# Interface edits in a minibinder against a Treponema protein

The target is a tetratricopeptide repeat protein from Treponema.

Target sequence: MPSDLKKVFDKNKTPDGFIKTADSPIASLTPEQKVILNRKGNMLFNEGDIQNAKRLFITTGYSDGLTRVGDVYQKEGDILSALRFYLLAHNKAKTEQMYKKIADTVSFYLKQKD

Starting binder sequence: DDDDDDELDEEDDAFIMGQIAKYIAKRLSNSNPKSKKKAKKLLKKFLFLAKNYGDLNEFLKFLFFFP

Predicted starting complex, target first:
């Protein structure tokens, strides 16, 4: 069946080190290491190096850092990236705020078409 | 090769659209069957507009920043 071949192709398409890296980084980081990396990420973020800051925040799972990256994307109008980072941050307040605004607009728009 | 990242982004986009759709359905769906029917109709139209807008982020940007 095509689904079995797709599973094989998707697995082969993903670099092997990428999956193993995802399995290893969280298990190998101590709280002290996370503090150091988060401090560096905050420094990079404040300097405007958002790309490197976000890589560090993803690695450590730093919710406040990930939320701030989402705020940057939202300000730039990149709604998909903003939501992606708010979801990574587990920030329900931010995601639901954005969902509510979108839902309000959709409801308003459909009322007018009737 | 860089297009491979676009495929992963499309899966994330589908997940995000599902979350938005779920929120719309939950918000509009309450105590009576008419609310559920309205939510399903609105959801279908939302997904149809998203598919036909051309650029999903521009669609969501329009909806989010709508005055």
């Amino acid at each position: 069946m095509p689904s079995d071949l797709k599973k094989v192709f998707d697995k082969n398409k993903t670099p092997d080190g990428f999956i193993k890296t995802a399995d290893s980084p969280i298990a190998s980081l101590t709280p002290e290491q996370k503090v150091i990396l988060n401090r560096k990420g905050n420094m990079l973020f404040n300097e405007g190096d958002i790309q490197n800051a976000k890589r560090l925040f993803i690695t450590t799972g730093y919710s406040d850092g990930l939320t701030r990256v989402g705020d940057v994307y939202q300000k730039e109008g990149d709604i998909l990236s903003a939501l992606r980072f708010y979801l990574l941050a587990h920030n329900k307040a931010k995601t639901e705020q954005m969902y509510k605004k979108i839902a309000d607009t959709v409801s308003f728009y459909l009322k007018q078409k009737d | 090769d860089d297009d491979d990242d676009d495929e992963l982004d499309e899966e994330d986009d589908a997940f995000i659209m599902g979350q938005i759709a779920k929120y719309i359905a939950k918000r509009l769906s309450n105590s009576n069957p008419k609310s559920k029917k309205k939510a399903k109709k609105l959801l279908k139209k939302f997904l149809f507009l998203a598919k036909n807008y051309g650029d999903l982020n521009e669609f969501l940007k329009f909806l989010f920043f709508f005055p």

All structures and effects on binding described here are computed predictions, not measurements.

## Helix 3 and the binder's tail

The first step applies N57V/F66Y to the starting design. Binder Asn57 hydrogen-bonds to the target backbone at Gly77, Ile79 and Leu80, while Phe66 rests on target Thr105 and Phe108. The pair is predicted to impair binding severely. No reliable bound structure emerges, so the cause is uncertain, although a valine side chain cannot form asparagine's hydrogen bonds.

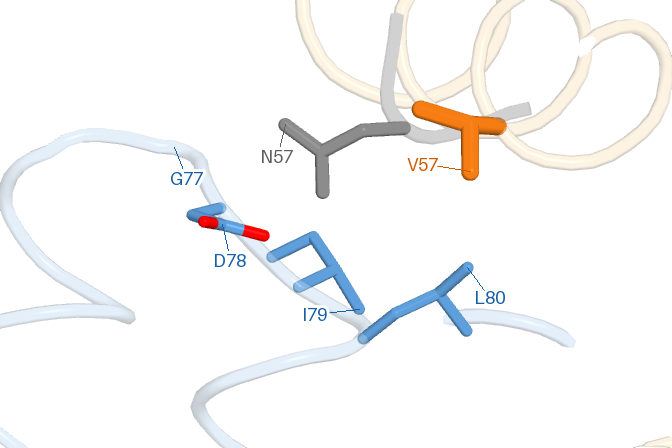
N57V beside target Gly77, Asp78, Ile79 and Leu80, with the old side chain gray, the new one orange and target residues blue. These views use one predicted model apiece and draw its polar contacts as dashes; the description keeps to bonds found in a majority of the models.

F64L/F65Y alters adjacent binder rings: Phe64 lies among target Gln74, Ile79, Met98, Lys101 and Ile102, and Phe65 meets target Gly77 and Ile79. Predicted binding is essentially unchanged, and the start remains the running best. Leu64 keeps all those partners but Gln74, whereas Tyr65 only grazes the target. Leucine appears to supply enough hydrophobic bulk here.

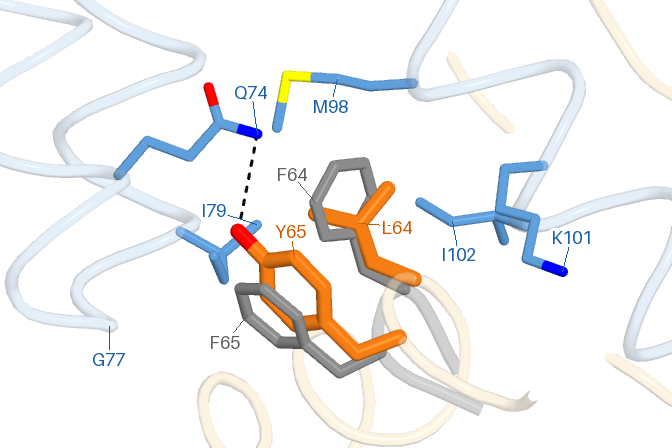
F64L/F65Y with target Gln74, Gly77, Ile79, Met98, Lys101 and Ile102.

## Helix 1 and its partners

In D12Y/F64Q, an edit at Phe64 accompanies one at binder Asp12, which forms a salt bridge with target Arg84. This variant is expected to be a weaker binder. The pose moves, Tyr12 lies against target Arg84, Leu87 and Leu88, and Gln64 retains only Ile79. Either the lost charge pair or a polar amide in a largely hydrophobic site could be responsible.

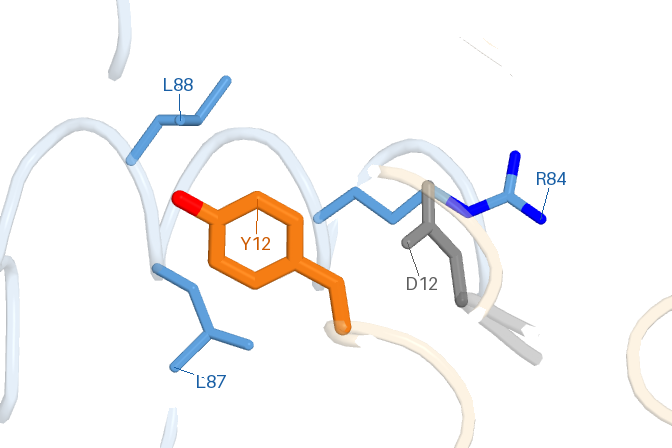
D12Y with target Arg84, Leu87 and Leu88.

D12E/F15L lengthens that same aspartate and replaces binder Phe15, which covers target Leu87. Together the edits are predicted to impair binding. Leu15 still reaches Leu87 in an altered pose, but Glu12 makes no salt bridge, suggesting that charge alone does not preserve the pairing with Arg84.

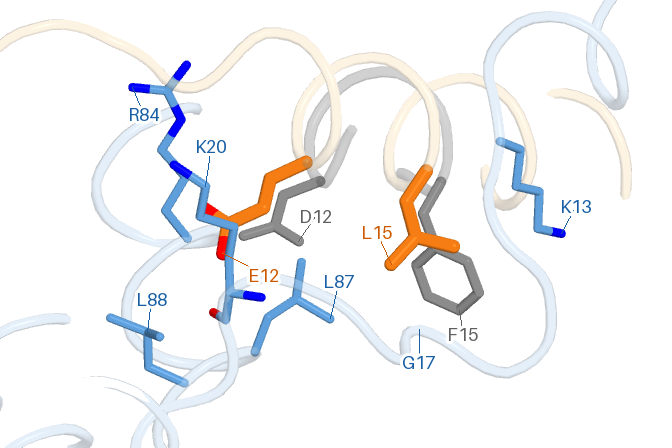
D12E/F15L near target Arg84, Leu87 and Leu88, with the old binder overlaid on the new pose.

The next step, Y23F/Y53S, edits binder Tyr23, which lies along target Glu96, Tyr99, Lys100 and Ala103, and Tyr53, which has no lasting partner on the target. The result is expected to be a stronger binder and becomes the running best. Phe23 keeps the same neighbors except Ala103, and as the binder resettles, its Ile24 reaches target Val106. The hydroxyl at position 23 seems dispensable, but the contacts do not reveal which edit helps.

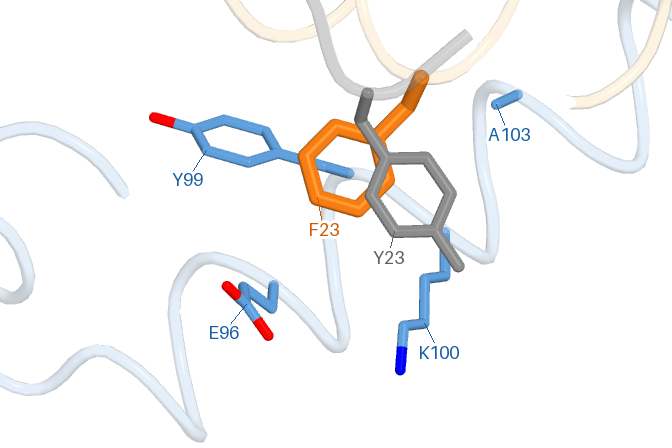
Y23F with target Glu96, Tyr99, Lys100 and Ala103.

## The hydrophobic face and its charged rim

L56E/F64L changes binder Leu56, which sits against target Leu80, and Phe64, in the site around target Ile79 and Ile102. The design is expected to be a much weaker binder. In a displaced pose, Glu56 scarcely reaches Leu80, while Leu64 keeps most of the ring's contacts. Since F64L was tolerated in another combination, the new charge beside a hydrophobic residue is the likelier cause.

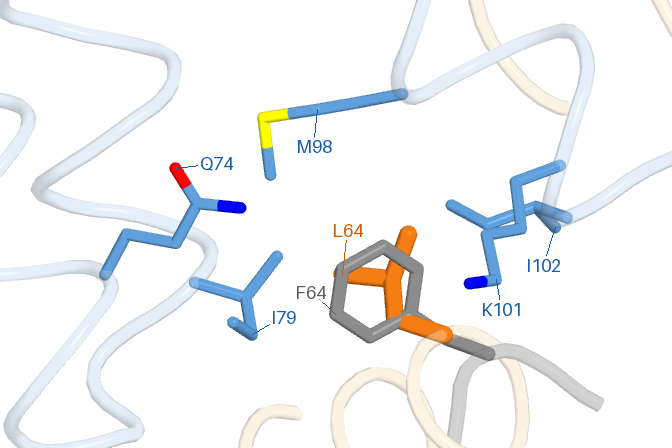
F64L with target Gln74, Ile79, Met98, Lys101 and Ile102.

D1N/D12F/L63E follows. Binder Asp1 brushes target Arg55, Asp12 meets target Phe18 and Arg84, and Leu63 nestles against target Ile102, Thr105 and Val106. These edits are predicted to impair binding greatly. The pose changes, Asn1 has no stable contact, and Phe12 lies on target Arg84, Leu87 and Leu88 without a salt bridge. Glu63 keeps only the backbone hydrogen bond to Thr105, so lost hydrophobic packing plausibly contributes.

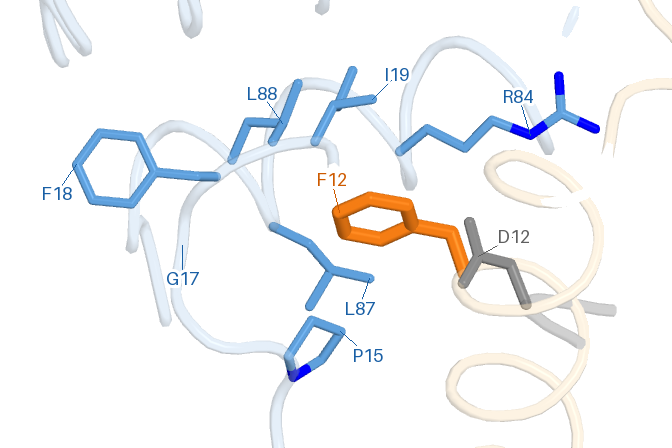
D12F with target Phe18, Arg84, Leu87 and Leu88.

Binder Asp9 and Arg27 form salt bridges with target Arg84 and Asp104, respectively, and binder Leu42 touches target Leu110. Replacing them through D9F/R27V/L42K is predicted to impair binding. Phe9 only skims Arg84, and Val27 contacts just target Ser107. Lys42 keeps Leu110 and pairs with target Asp114, apparently without making up for the losses.

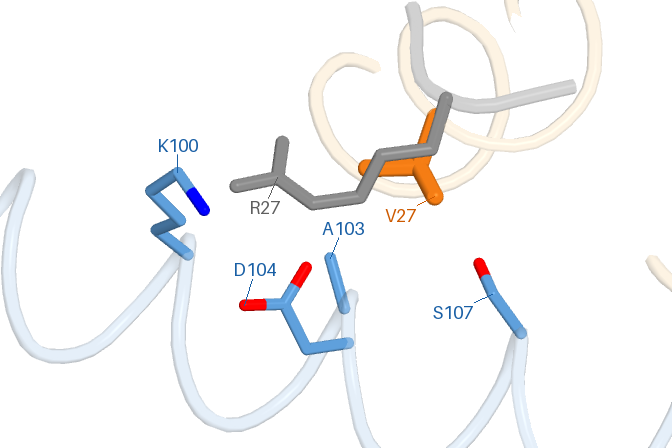
R27V with target Lys100, Ala103, Asp104 and Ser107.

D12E/F23Y/L56F revisits binder Asp12, paired with target Arg84; Phe23, on target Glu96, Tyr99 and Lys100; and Leu56, on target Leu80. A weaker binder is expected. With the pose altered, Tyr23 misses Glu96 and Phe56 stays on Leu80. Glu12 again fails to form the salt bridge, a possible cause that cannot be separated from the other edits.

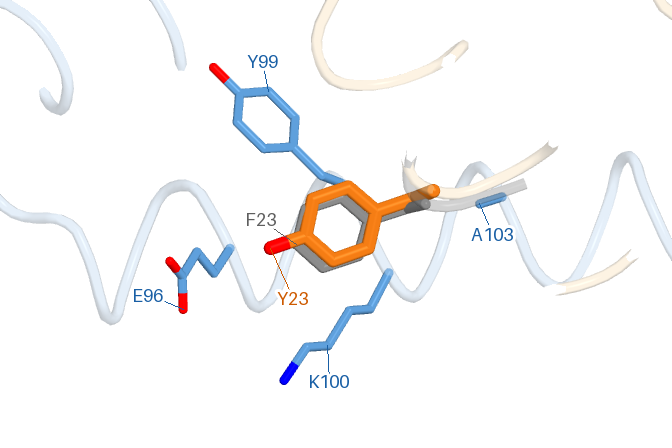
F23Y with target Glu96, Tyr99, Lys100 and Ala103.

## Around target Thr105 and the Gly77 loop

At the binder's tail, F66A/P67N replaces the ring lying on target Thr105 and Phe108 and a proline with no persistent contact. Binding is predicted to stay about the same, and neither edit is kept. Ala66 hardly meets the target, but Asn67 hydrogen-bonds to Thr105 and the backbone of target Lys101, which may compensate.

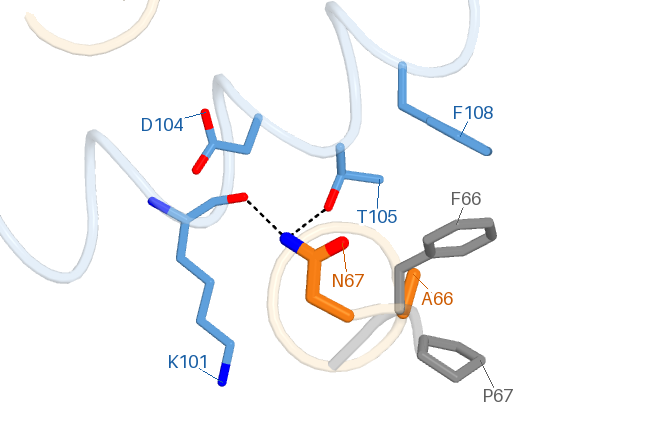
F66A/P67N with target Lys101, Asp104, Thr105 and Phe108.

K61L/F66Y edits the same ring together with binder Lys61, which touches target Gly77. This step is predicted to impair binding. Leu61 adds target Ile79, Tyr66 moves to target Tyr109, and binder Phe65 loses its hold on Gly77 and Ile79. The new contacts may come at the expense of existing ones.

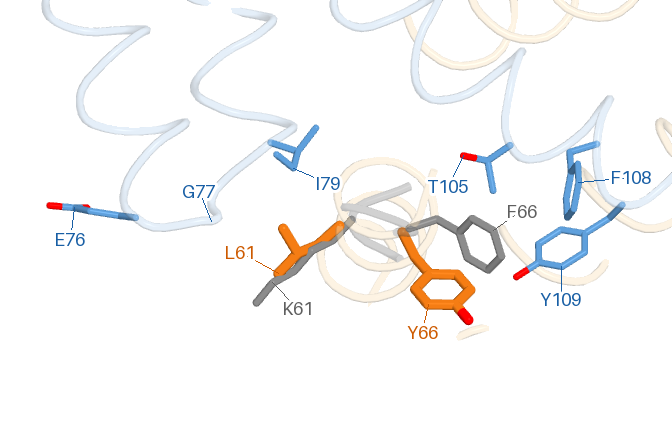
K61L/F66Y with target Gly77, Ile79, Thr105, Phe108 and Tyr109.

Of the binder residues edited in E7A/S35T/N57Q, only Asn57 consistently engages the target, through the backbone of Gly77, Ile79 and Leu80. The combination is predicted to improve binding and is carried forward. Gln57 preserves those hydrogen bonds, Thr35 touches target Leu110 and hydrogen-bonds to Asp114, and Ala7 stays free. In the adjusted pose, binder Asp13 takes over from Asp12 in pairing with target Arg84, which also gains a hydrogen bond from binder Ser53. Any of these gains could matter.

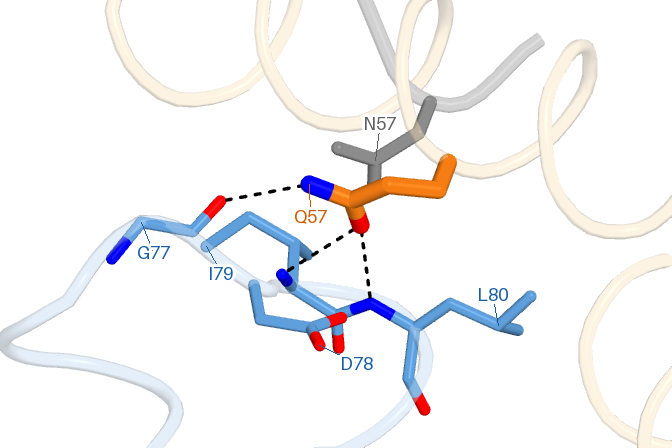
N57Q with target Gly77, Asp78, Ile79 and Leu80.

## The patches at target Arg84 and Ile79

D13N/F66A acts on binder Asp13, which touches target Leu80 besides pairing with Arg84, and Phe66, now resting only on target Thr105. The variant is expected to be a stronger binder, making it the running best. Asn13 hydrogen-bonds to Arg84, and Ala66 makes only glancing contacts. These changes do not readily explain the gain, though less charge on a very acidic stretch of the binder might help.

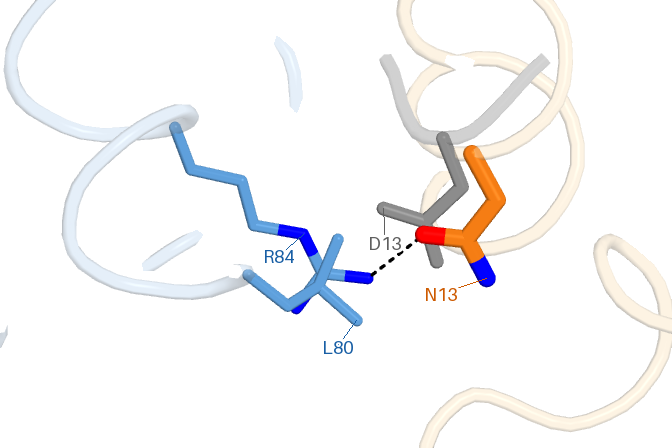
D13N with target Leu80 and Arg84.

In A39V/F64S, the residues replaced are binder Ala39, just within reach of target Leu110, and Phe64, seated among target Ile79, Met98, Lys101 and Ile102. The edits are predicted to impair binding. Val39 remains marginal and Ser64 holds only Ile79, as glutamine did, which again suggests that this site needs hydrophobic bulk.

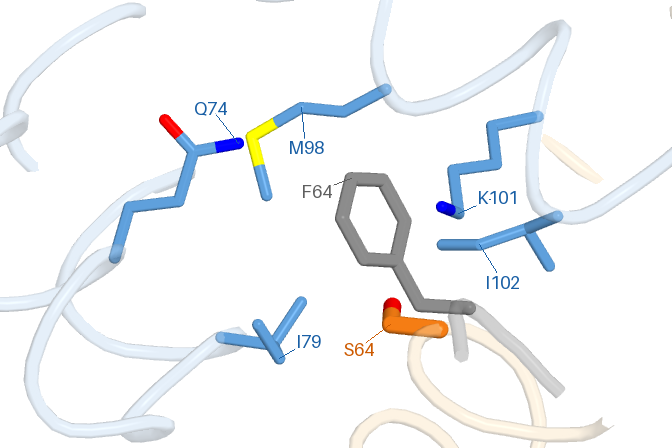
F64S with target Ile79, Met98, Lys101 and Ile102.

Q19L/L28A/F64I combines another edit at that site with edits to binder Gln19, on target Tyr99, and Leu28, on target Ser107 and Lys111. A far weaker binder is expected. The pose shifts, Leu19 turns to target Leu87, and Ala28 loses contact. Ile64 keeps the ring's partners, so the cost may lie in the other edits or in the fit of its branched side chain.

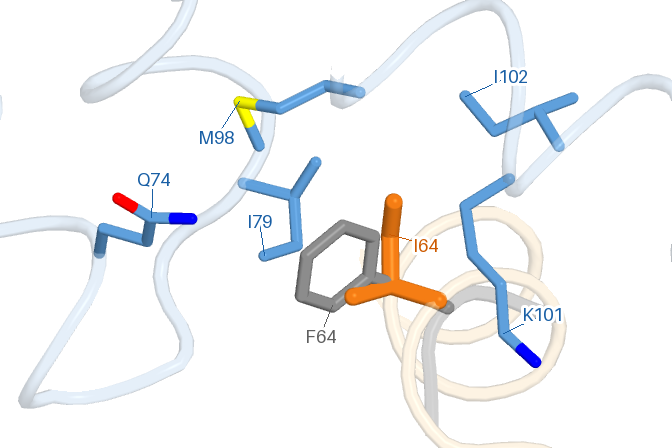
F64I with target Ile79, Met98, Lys101 and Ile102.

L8R/A39G changes binder Leu8, which has no regular target contact, and Ala39, at the edge of target Leu110. No appreciable change in binding is predicted, and the running best stands. Arg8 reaches target Phe18 while Gly39 remains peripheral, suggesting that these outlying contacts count for little.

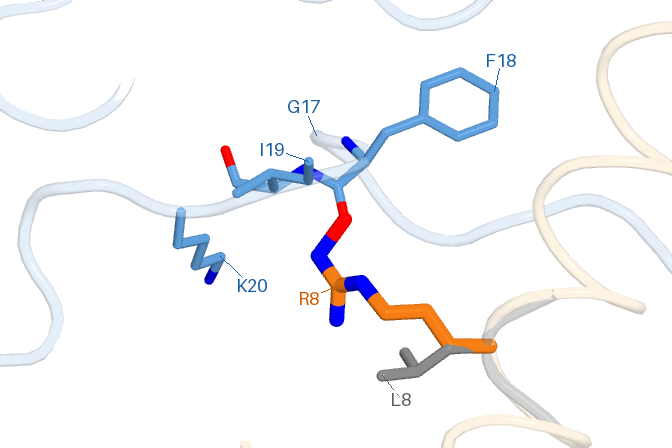
L8R near target Gly17, Phe18, Ile19 and Lys20, with the old binder overlaid on the new pose.

## The interface as a whole

The best design overall carries E7A/D13N/Y23F/S35T/Y53S/N57Q/F66A and is expected to be a much stronger binder than the start.

Final binder sequence: DDDDDDALDEEDNAFIMGQIAKFIAKRLSNSNPKTKKKAKKLLKKFLFLAKNSGDLQEFLKFLFFAP

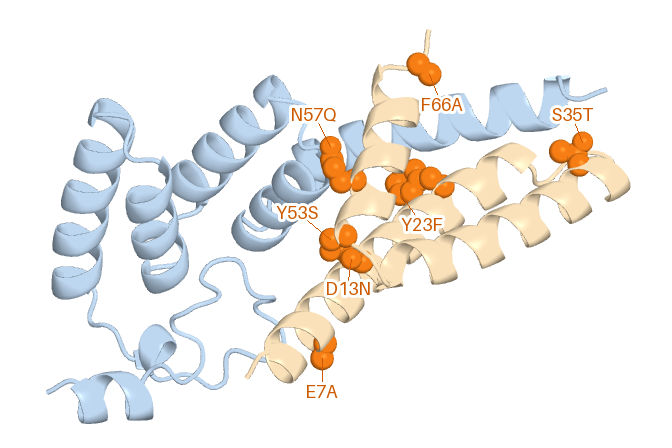
The final complex, with the target pale blue, the binder pale orange and side chains that differ from the start as orange spheres.

The predictions favor a hydrophobic face built mainly from binder helices 1 and 3. On helix 3, Leu56, Leu60, Leu63, Phe64 and Phe65 together cover target Ile79, Leu80, Met98, Ile102 and Val106. On helix 1, Phe15, Ile16, Ile20, Phe23 and Ile24 extend that cover across target Leu83, Leu87, Tyr99 and Ala103. Binder position 64 appears to suit phenylalanine and tolerate leucine, whereas position 66 needs no ring.

Around this face, the favored design places an amide at binder position 57 against the target backbone, Arg27 against target Asp104, and Asp9, Asn13 and Ser53 around target Arg84. The predictions argue against acidic residues at binder positions 56 and 63, polar ones at 64, valine at 57, tyrosine at 66, and replacing Asp12 or Arg27. Because every step combines edits, these preferences for single positions remain inferences.